An antibody loop faces a mixed chemical problem on this part of an Acinetobacter restriction endonuclease. The mostly helical surface sets hydrophobic side chains, which favor burial, beside charged and amide groups, which need partners once water is displaced. Here a nanobody (VHH) was edited against that site, each mutant being made from the baseline, the best design up to that point. All structures and effects on binding came from computational prediction, with none measured in a laboratory.

Target sequence: MFDITQIRNEITAQRQNPELCGLVFEVMQRRFGSEFNKKYAEYQDDELIMVAAETLAGLTPDQIKNGLDRMRSEQFCPTLPRFRALCEMGYWMTADTAWVQALKFMNNPKTQITVITKRALEDVRHILNVEGQKAAHFAFKGVYEDYVEQAKALGQTQQIWVDPKQEEQQKRKQLAYSERNRKGSPIPEELKAQVDQIYRNGRKFA

Starting nanobody: DVQLQASGGGSVQAGGSLRLSCVASQNIFNFFKMGWYRQVPGSQRERVALITYIGTEYAGSVEGRFTISRDNAKNSIYLQMNNLKPEDSAVYYCRAFFLRSYWGQGTQVTVSS

Predicted starting complex, target first:
Amino acid sequence: MFDITQIRNEITAQRQNPELCGLVFEVMQRRFGSEFNKKYAEYQDDELIMVAAETLAGLTPDQIKNGLDRMRSEQFCPTLPRFRALCEMGYWMTADTAWVQALKFMNNPKTQITVITKRALEDVRHILNVEGQKAAHFAFKGVYEDYVEQAKALGQTQQIWVDPKQEEQQKRKQLAYSERNRKGSPIPEELKAQVDQIYRNGRKFA
Amino acid sequence: DVQLQASGGGSVQAGGSLRLSCVASQNIFNFFKMGWYRQVPGSQRERVALITYIGTEYAGSVEGRFTISRDNAKNSIYLQMNNLKPEDSAVYYCRAFFLRSYWGQGTQVTVSS
Repeated sequence: MFDITQIRNEITAQRQNPELCGLVFEVMQRRFGSEFNKKYAEYQDDELIMVAAETLAGLTPDQIKNGLDRMRSEQFCPTLPRFRALCEMGYWMTADTAWVQALKFMNNPKTQITVITKRALEDVRHILNVEGQKAAHFAFKGVYEDYVEQAKALGQTQQIWVDPKQEEQQKRKQLAYSERNRKGSPIPEELKAQVDQIYRNGRKFA
Repeated sequence: DVQLQASGGGSVQAGGSLRLSCVASQNIFNFFKMGWYRQVPGSQRERVALITYIGTEYAGSVEGRFTISRDNAKNSIYLQMNNLKPEDSAVYYCRAFFLRSYWGQGTQVTVSS
């Protein structure tokens, strides 16, 4: 029997660390100045942080680091969904790129593969065996794109598939991260160093 | 809304020291920028010191004499003012800001010759 209280706690624990959200906004503000202020003018401070915590939920610190790095090349201050896309860039592969990854995975099961790519491959494996690679590739693209669109609509991030025997270690790491997120713990030191570099290259604030 | 309470002002002779405190009414996340500003009547408010999660900044006129610090456990920031000069006489205000600014009421610092 499921525990409603535990389910609510797990949903709340999936929200992004407010301190990481604030870091993202500080970098946006320093990089884009008045454009940032205009883009987010309708929000109160706590409202904006809450919206960011929901929008950036599930992103790891490494993904946020990548998003911050890629933001240096943005012409315009990103929306929160756009910033999430920058964090996930290179993880939401095209169907053609994912198909190449799927083929590599079939040849060598140690090949790194995303959860969605692996799921889509398994859905079309019977087609590959019976009708050949061209028919399977065509079916894979449709299935893959549907899974990606569903994942985006649910706010999910692209995940790397992990062999089940290593899954316990990752659950322990995720639990520790979620606990820190609920408490608004300090930003990891490696991210502070990156932000310091951005500050040196960004606009001064008033 | 965040409310800030500044305290620690007073009168001192030149060369003396004062320590200003600013306490927030509720928890302030580390990403809030916090600072001290000062104003004399008839002039614009000027930034004296700023603290962010990556460092501190000071006005040139106070660098080496003033030190800003932050105690997140107490929701407070401080300004240690050493070797005070008559030119430092002003009303000092603390500020916390992110998108919006929250200002404390001022605390008077008077430095006599």

Numbering runs sequentially along each chain and follows no antibody scheme. Edited residues always belong to the nanobody, and the residues they touch to the target.

The first mutant was Phe31→Leu + Lys33→Arg + Arg100→Asn. Phe31, in CDR1, had rested on Pro18, Glu19, Gly22 and Ile49; Lys33 had hydrogen-bonded to Gln29, and Arg100, in CDR3, to Gln44 and the Tyr43 backbone. Relative to the starting design, predicted binding improved, and this mutant became the baseline. Leu31 retained Pro18 and Ile49, Arg33 kept its Gln29 bond while reaching Glu26 and Phe205, and Asn100 bonded to Asp45 through both side chain and backbone. The nanobody's Thr52 gained a bond to Glu26, and its Tyr37 and Arg47 bonded to the target's C-terminal backbone. Better polar pairing probably helped, though no edit could be credited alone.

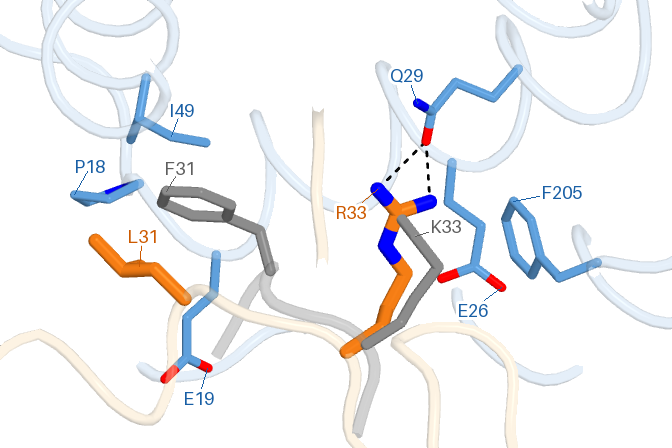
Phe31→Leu and Lys33→Arg near Pro18, Gln29, Ile49 and Phe205, with old side chains gray, new ones orange and target residues blue. These views use one predicted model apiece and draw its polar contacts as dashes; a bond that most other predictions lack is treated as absent in the text.

Thr52→Ile + Tyr53→Leu altered CDR2, where Thr52 had bonded to Glu26 and Tyr53 had lain across Glu19, Gly22, Leu23, Glu26 and Ile187. Predicted affinity declined steeply from the baseline. No reliable complex emerged. Isoleucine has no hydroxyl for the carboxylate, and leucine probably covered less of the helix.

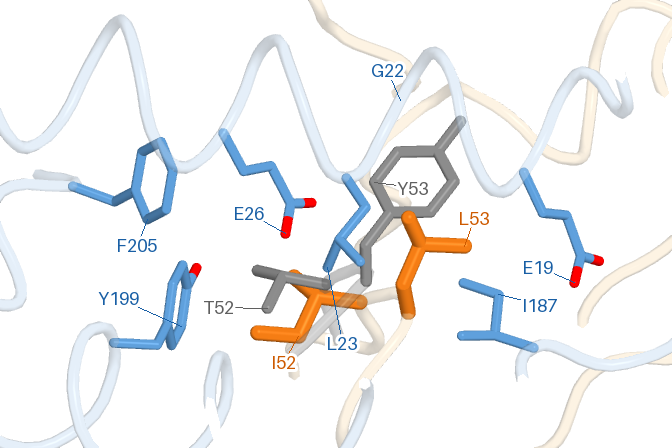
Thr52→Ile and Tyr53→Leu beside the target's Glu19, Leu23, Glu26 and Ile187.

In CDR3, Arg95→Asn + Phe97→Ser + Asn100→Tyr replaced residues that had touched the Ala206 backbone, Phe205 and Asp45, respectively. Against the baseline, this mutant likely lost heavily on binding. Its placement was uncertain, so the cause could only be inferred: asparagine may have been too short at position 95, or tyrosine too bulky at 100.

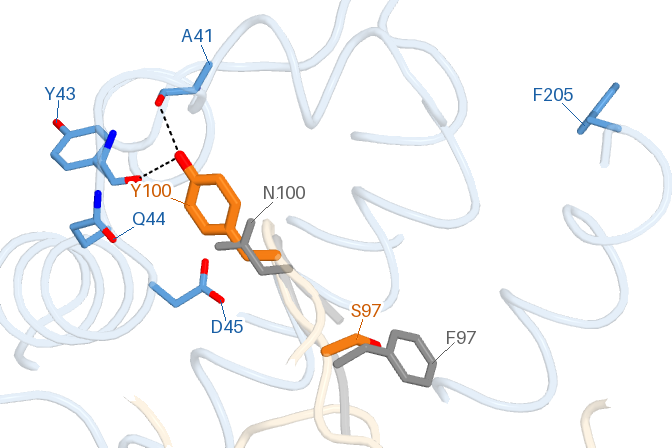
Phe97→Ser and Asn100→Tyr with the target's Tyr43, Asp45 and Phe205.

Phe98→Ile + Leu99→Trp + Tyr102→Arg changed the same loop. Phe98 had nestled among Phe25, Asp45, Leu48 and Ile49, Leu99 had met Phe36, Tyr43, Asp45 and Leu48, and Tyr102 had bonded to Asp45. In this variant, the modelled interaction was greatly weakened. No dependable binding geometry was found. The hydrophobic edits may have underfilled one space and crowded the next.

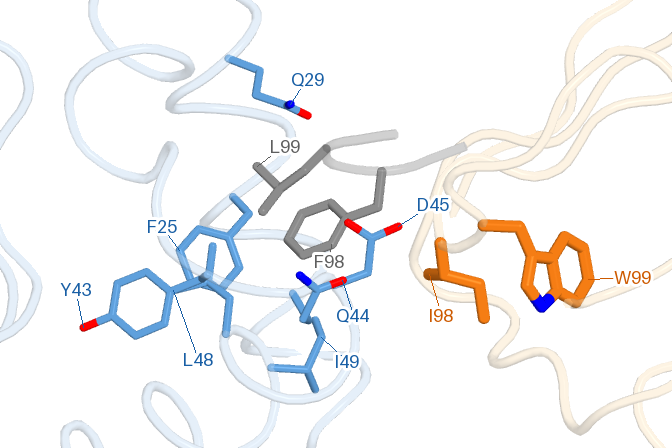
Phe98→Ile and Leu99→Trp laid onto the baseline pose, near the target's Phe25, Asp45, Leu48 and Ile49.

Tyr53→His + Ile54→Trp + Phe98→Tyr revisited the helix contact and the hydrophobic patch, and replaced an isoleucine that had touched Glu26, Arg30, Val195 and Asp196. Computed binding deteriorated sharply relative to the baseline. The nanobody could not be positioned with confidence. Tryptophan may have been too large, and the other edits brought polar atoms toward hydrocarbon.

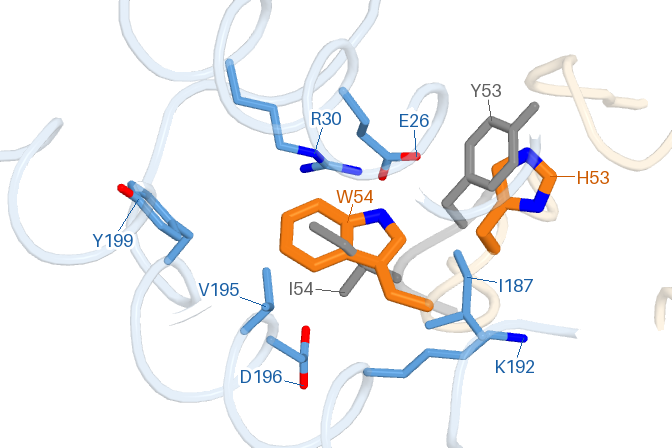
Tyr53→His and Ile54→Trp laid onto the baseline pose, near the target's Glu26, Arg30, Ile187 and Val195.

Glu57→Asp + Asn100→Leu edited a CDR2 salt bridge to Arg30 and the amide bonded to Asp45. Expected affinity fell far below the baseline. The prediction gave no settled arrangement. Aspartate keeps the charge but shortens the reach, whereas leucine keeps roughly the size but loses side-chain hydrogen bonding; either could have mattered.

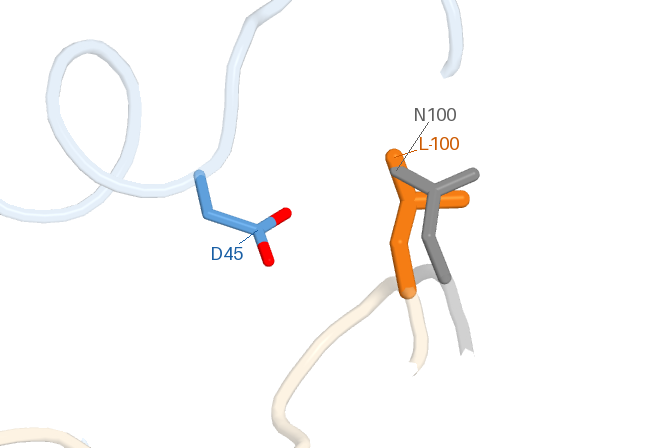
Asn100→Leu beside the target's Asp45.

Thr52→His + Asn100→Tyr exchanged the small partners of Glu26 and Asp45 for rings. Against the baseline, the pair likely lost by a wide margin. The complex was again poorly defined. Both rings can donate hydrogen bonds, which suggested that donor size and position also counted.

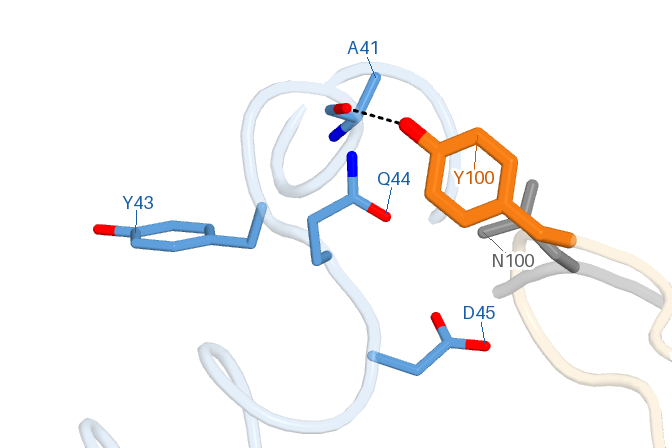
Asn100→Tyr near the target's Tyr43, Gln44 and Asp45.

Leu31→Val + Thr52→Tyr + Ile54→Thr changed the residue on Pro18 and Ile49, the hydroxyl bonded to Glu26, and the side chain reaching Val195. The predicted interaction was much weakened. Val31 touched Gly22, Phe25 and Ile49, Tyr52 leaned on Glu26 without a hydrogen bond, and Thr54 bonded to Glu26 and Arg30 but left Val195 and Asp196. The nanobody's Tyr53 also stopped packing against Glu26. The new hydrogen bonds apparently did not repay what was lost.

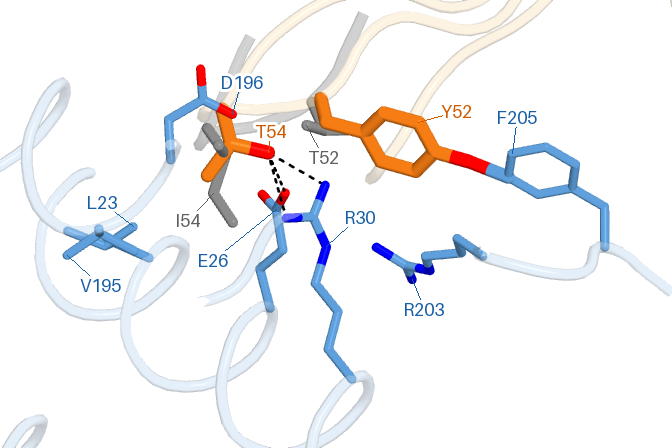
Thr52→Tyr and Ile54→Thr among the target's Glu26, Arg30, Val195 and Asp196.

Phe32→Val + Tyr102→Val removed aromatic rings flanking Asp45, the first packed against it and the second hydrogen-bonded to it. Relative to the baseline, modelled binding deteriorated badly. No credible placement resulted, perhaps because valine offered neither the reach nor a hydroxyl.

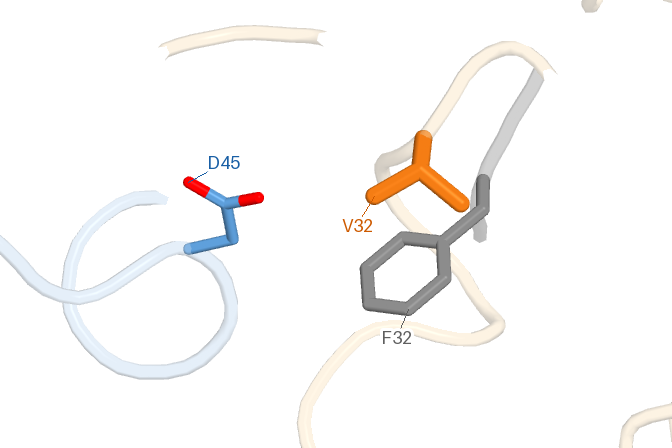
Phe32→Val near the target's Asp45.

Phe98→Tyr + Leu99→Arg changed the pair that had occupied the patch around Phe25, Phe36 and Leu48. Computed affinity showed a large decline from the baseline. The binding mode was unresolved. Burying a hydroxyl and a charge among these side chains was probably costly, even with Asp45 nearby.

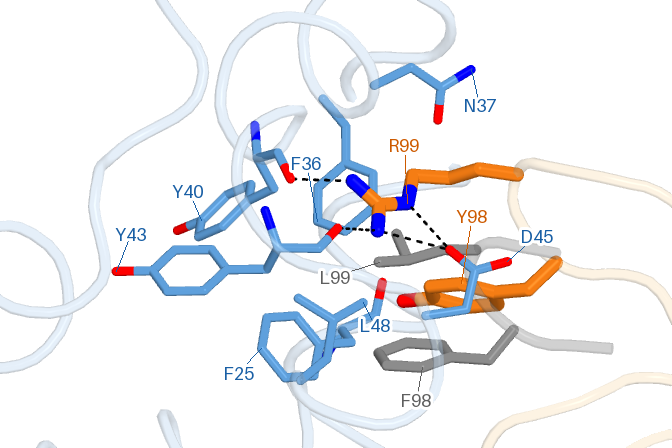
Phe98→Tyr and Leu99→Arg among the target's Phe25, Phe36, Asp45 and Leu48.

Phe32→Leu + Glu57→Trp + Asn100→Ile replaced the salt bridge to Arg30 and, on either side of it in the sequence, residues touching Asp45. Against the baseline, the mutant likely bound far more weakly. No trustworthy complex was obtained. The last two edits plausibly left charged target groups short of partners.

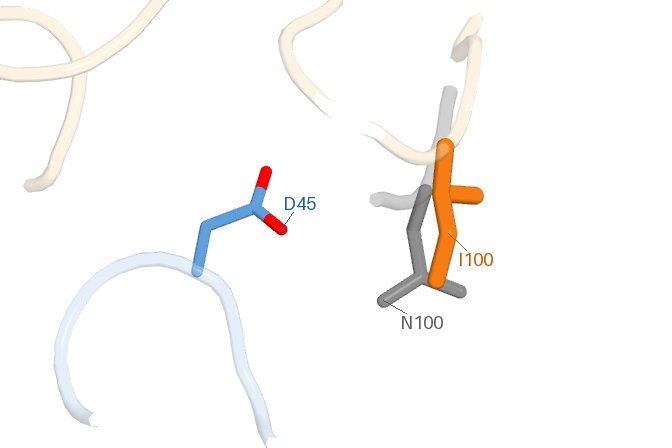
Asn100→Ile beside the target's Asp45.

Arg33→Thr + Tyr53→His + Ile54→Arg altered the residue bonded to Gln29 and the pair spanning Leu23, Glu26 and Val195. The modelled interaction was severely weakened. The nanobody's position remained doubtful. Threonine probably could not reach Gln29, and Arg54 may have been repelled by the target's Arg30.

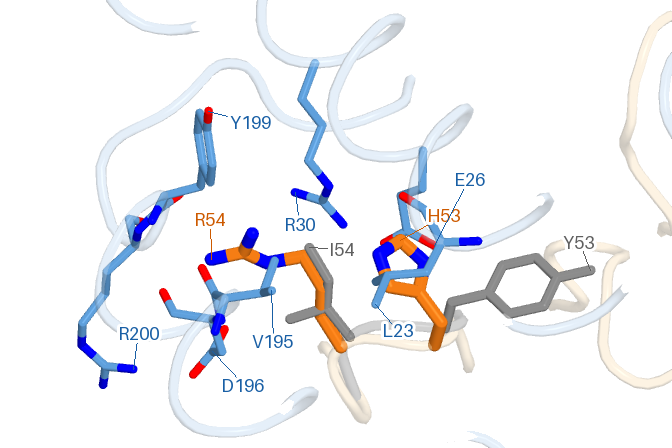
Tyr53→His and Ile54→Arg laid onto the baseline pose, near the target's Leu23, Glu26, Arg30 and Val195.

Arg95→Ser + Tyr102→Arg replaced the hydrogen-bond partners of the Ala206 backbone and Asp45. Predicted binding deteriorated markedly relative to the baseline. Without a well-defined complex the cause was unclear, but offering a positive charge to Asp45 did not rescue this combination.

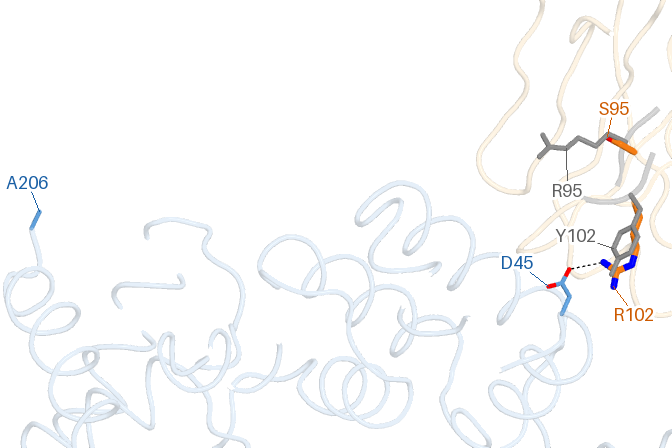
Arg95→Ser and Tyr102→Arg with the target's Asp45 and Ala206.

Asn30→Tyr + Ile54→Leu changed a CDR1 residue that had bonded to Glu19 and the isoleucine lying between Glu26, Arg30, Val195 and Asp196. Predicted affinity rose above the baseline, and both edits were carried forward. Tyr30 bonded to the Arg182 backbone and rested on Lys183, while Leu54 met Leu23, Arg30 and Val195. The nanobody's Leu50 now touched Phe205, which its Arg33 had left. Leucine moves the branch outward without changing size or polarity, which may have suited the space, though Tyr30 could equally have supplied the gain.

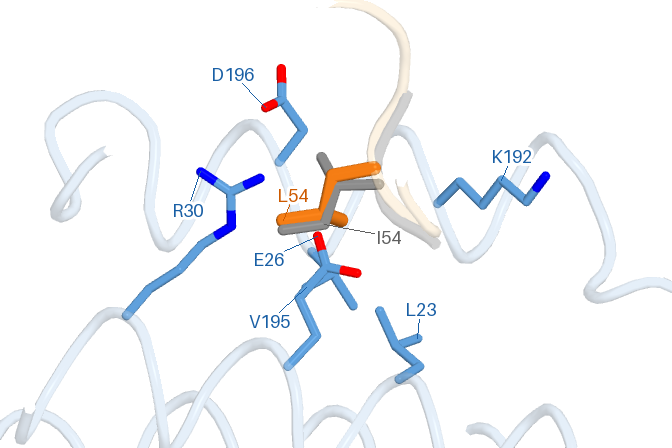
Ile54→Leu among the target's Leu23, Glu26, Arg30 and Val195.

Met34→Leu + Phe97→Gly changed a CDR1 residue with no consistent target contact and a CDR3 ring that had lain on Phe205. Against the baseline, the pair likely won on binding, and it became the new baseline. Leu34 still made no lasting contact and Gly97 only grazed Asp45, but the nanobody shifted. Its Tyr30 left Lys183 for Asp46 and Ile49, its Phe32 moved from Asp45 to Gly22, and its Leu31 left Ile49. Direct contacts of the edited residues did not explain the gain. Glycine may have let the loop settle differently, a freedom that serine, tried earlier with other edits, would give less readily.

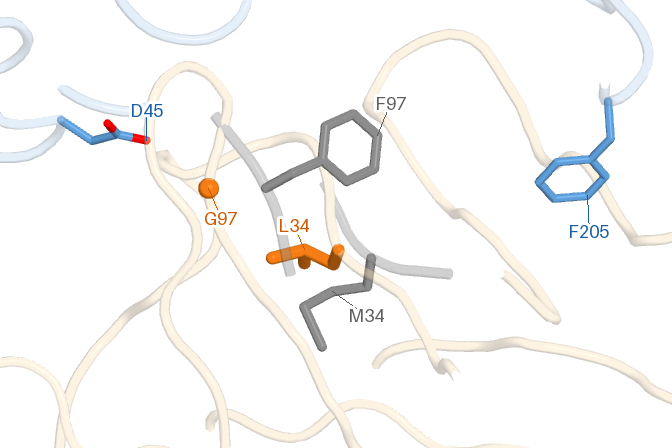
Met34→Leu and Phe97→Gly with the target's Asp45 and Phe205.

Thr52→Trp + Gly97→Lys enlarged the residues that had bonded to Glu26 and brushed Asp45. In this variant, the predicted interaction was greatly weakened. No convincing fit was found. Both long or bulky replacements may have crowded the interface.

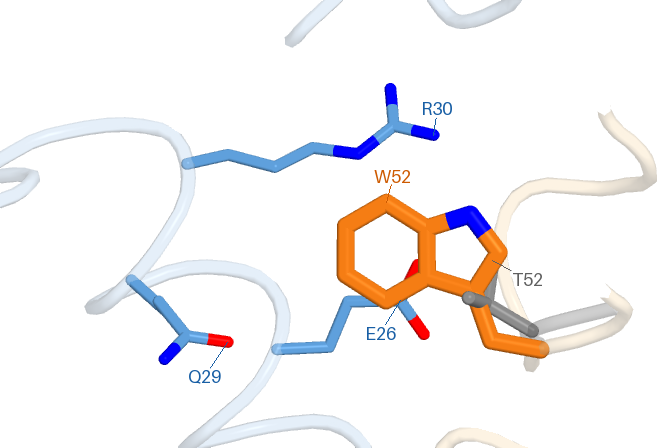
Thr52→Trp laid onto the baseline pose, near the target's Glu26, Gln29 and Arg30.

The best design therefore carried Asn30→Tyr + Phe31→Leu + Lys33→Arg + Met34→Leu + Ile54→Leu + Phe97→Gly + Arg100→Asn. It was predicted to bind far better than the starting nanobody, with a confidently modelled interface.

Final nanobody: DVQLQASGGGSVQAGGSLRLSCVASQNIFYLFRLGWYRQVPGSQRERVALITYLGTEYAGSVEGRFTISRDNAKNSIYLQMNNLKPEDSAVYYCRAGFLNSYWGQGTQVTVSS

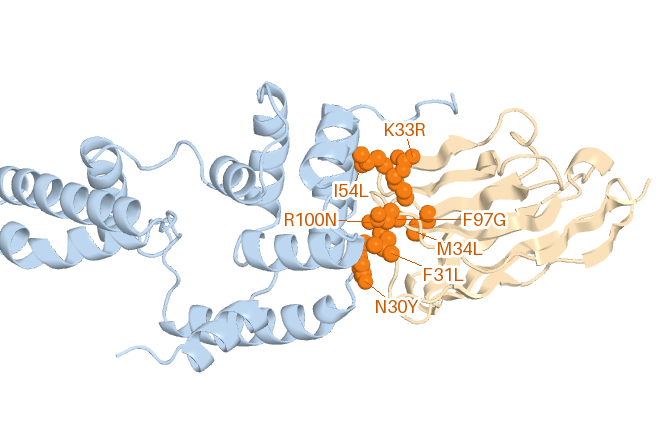
The final complex, with the target pale blue, the nanobody pale orange and side chains that differ from the start as orange spheres.

Because edits always came in groups, the preferences at single positions remained inferences. The predictions favored hydrophobic Phe98 and Leu99 in CDR3 against the target's Phe25, Phe36, Leu48 and Ile49, with glycine just before them. The target's Asp45 drew hydrogen bonds from this loop's backbone, and compact, polar Asn100 and the phenol of Tyr102 were favored beside it. In CDR2, the predictions favored small, hydroxyl-bearing Thr52 for Glu26, aromatic Tyr53 across Glu19, Gly22 and Leu23, and medium-sized aliphatic Leu54 toward Val195. In CDR1, the rings of Tyr30 and Phe32 covered the target's Pro18, Ile49, Gly22 and Phe25.

The predictions disfavored mutants that enlarged position 52 or removed its hydroxyl, put tryptophan or a polar residue at 54, or placed hydrophobic or aromatic side chains at 100. They also disfavored those that replaced the rings at 32, 53, 98 or 102, changed Glu57 or Arg95, or brought bulk or charge into position 99.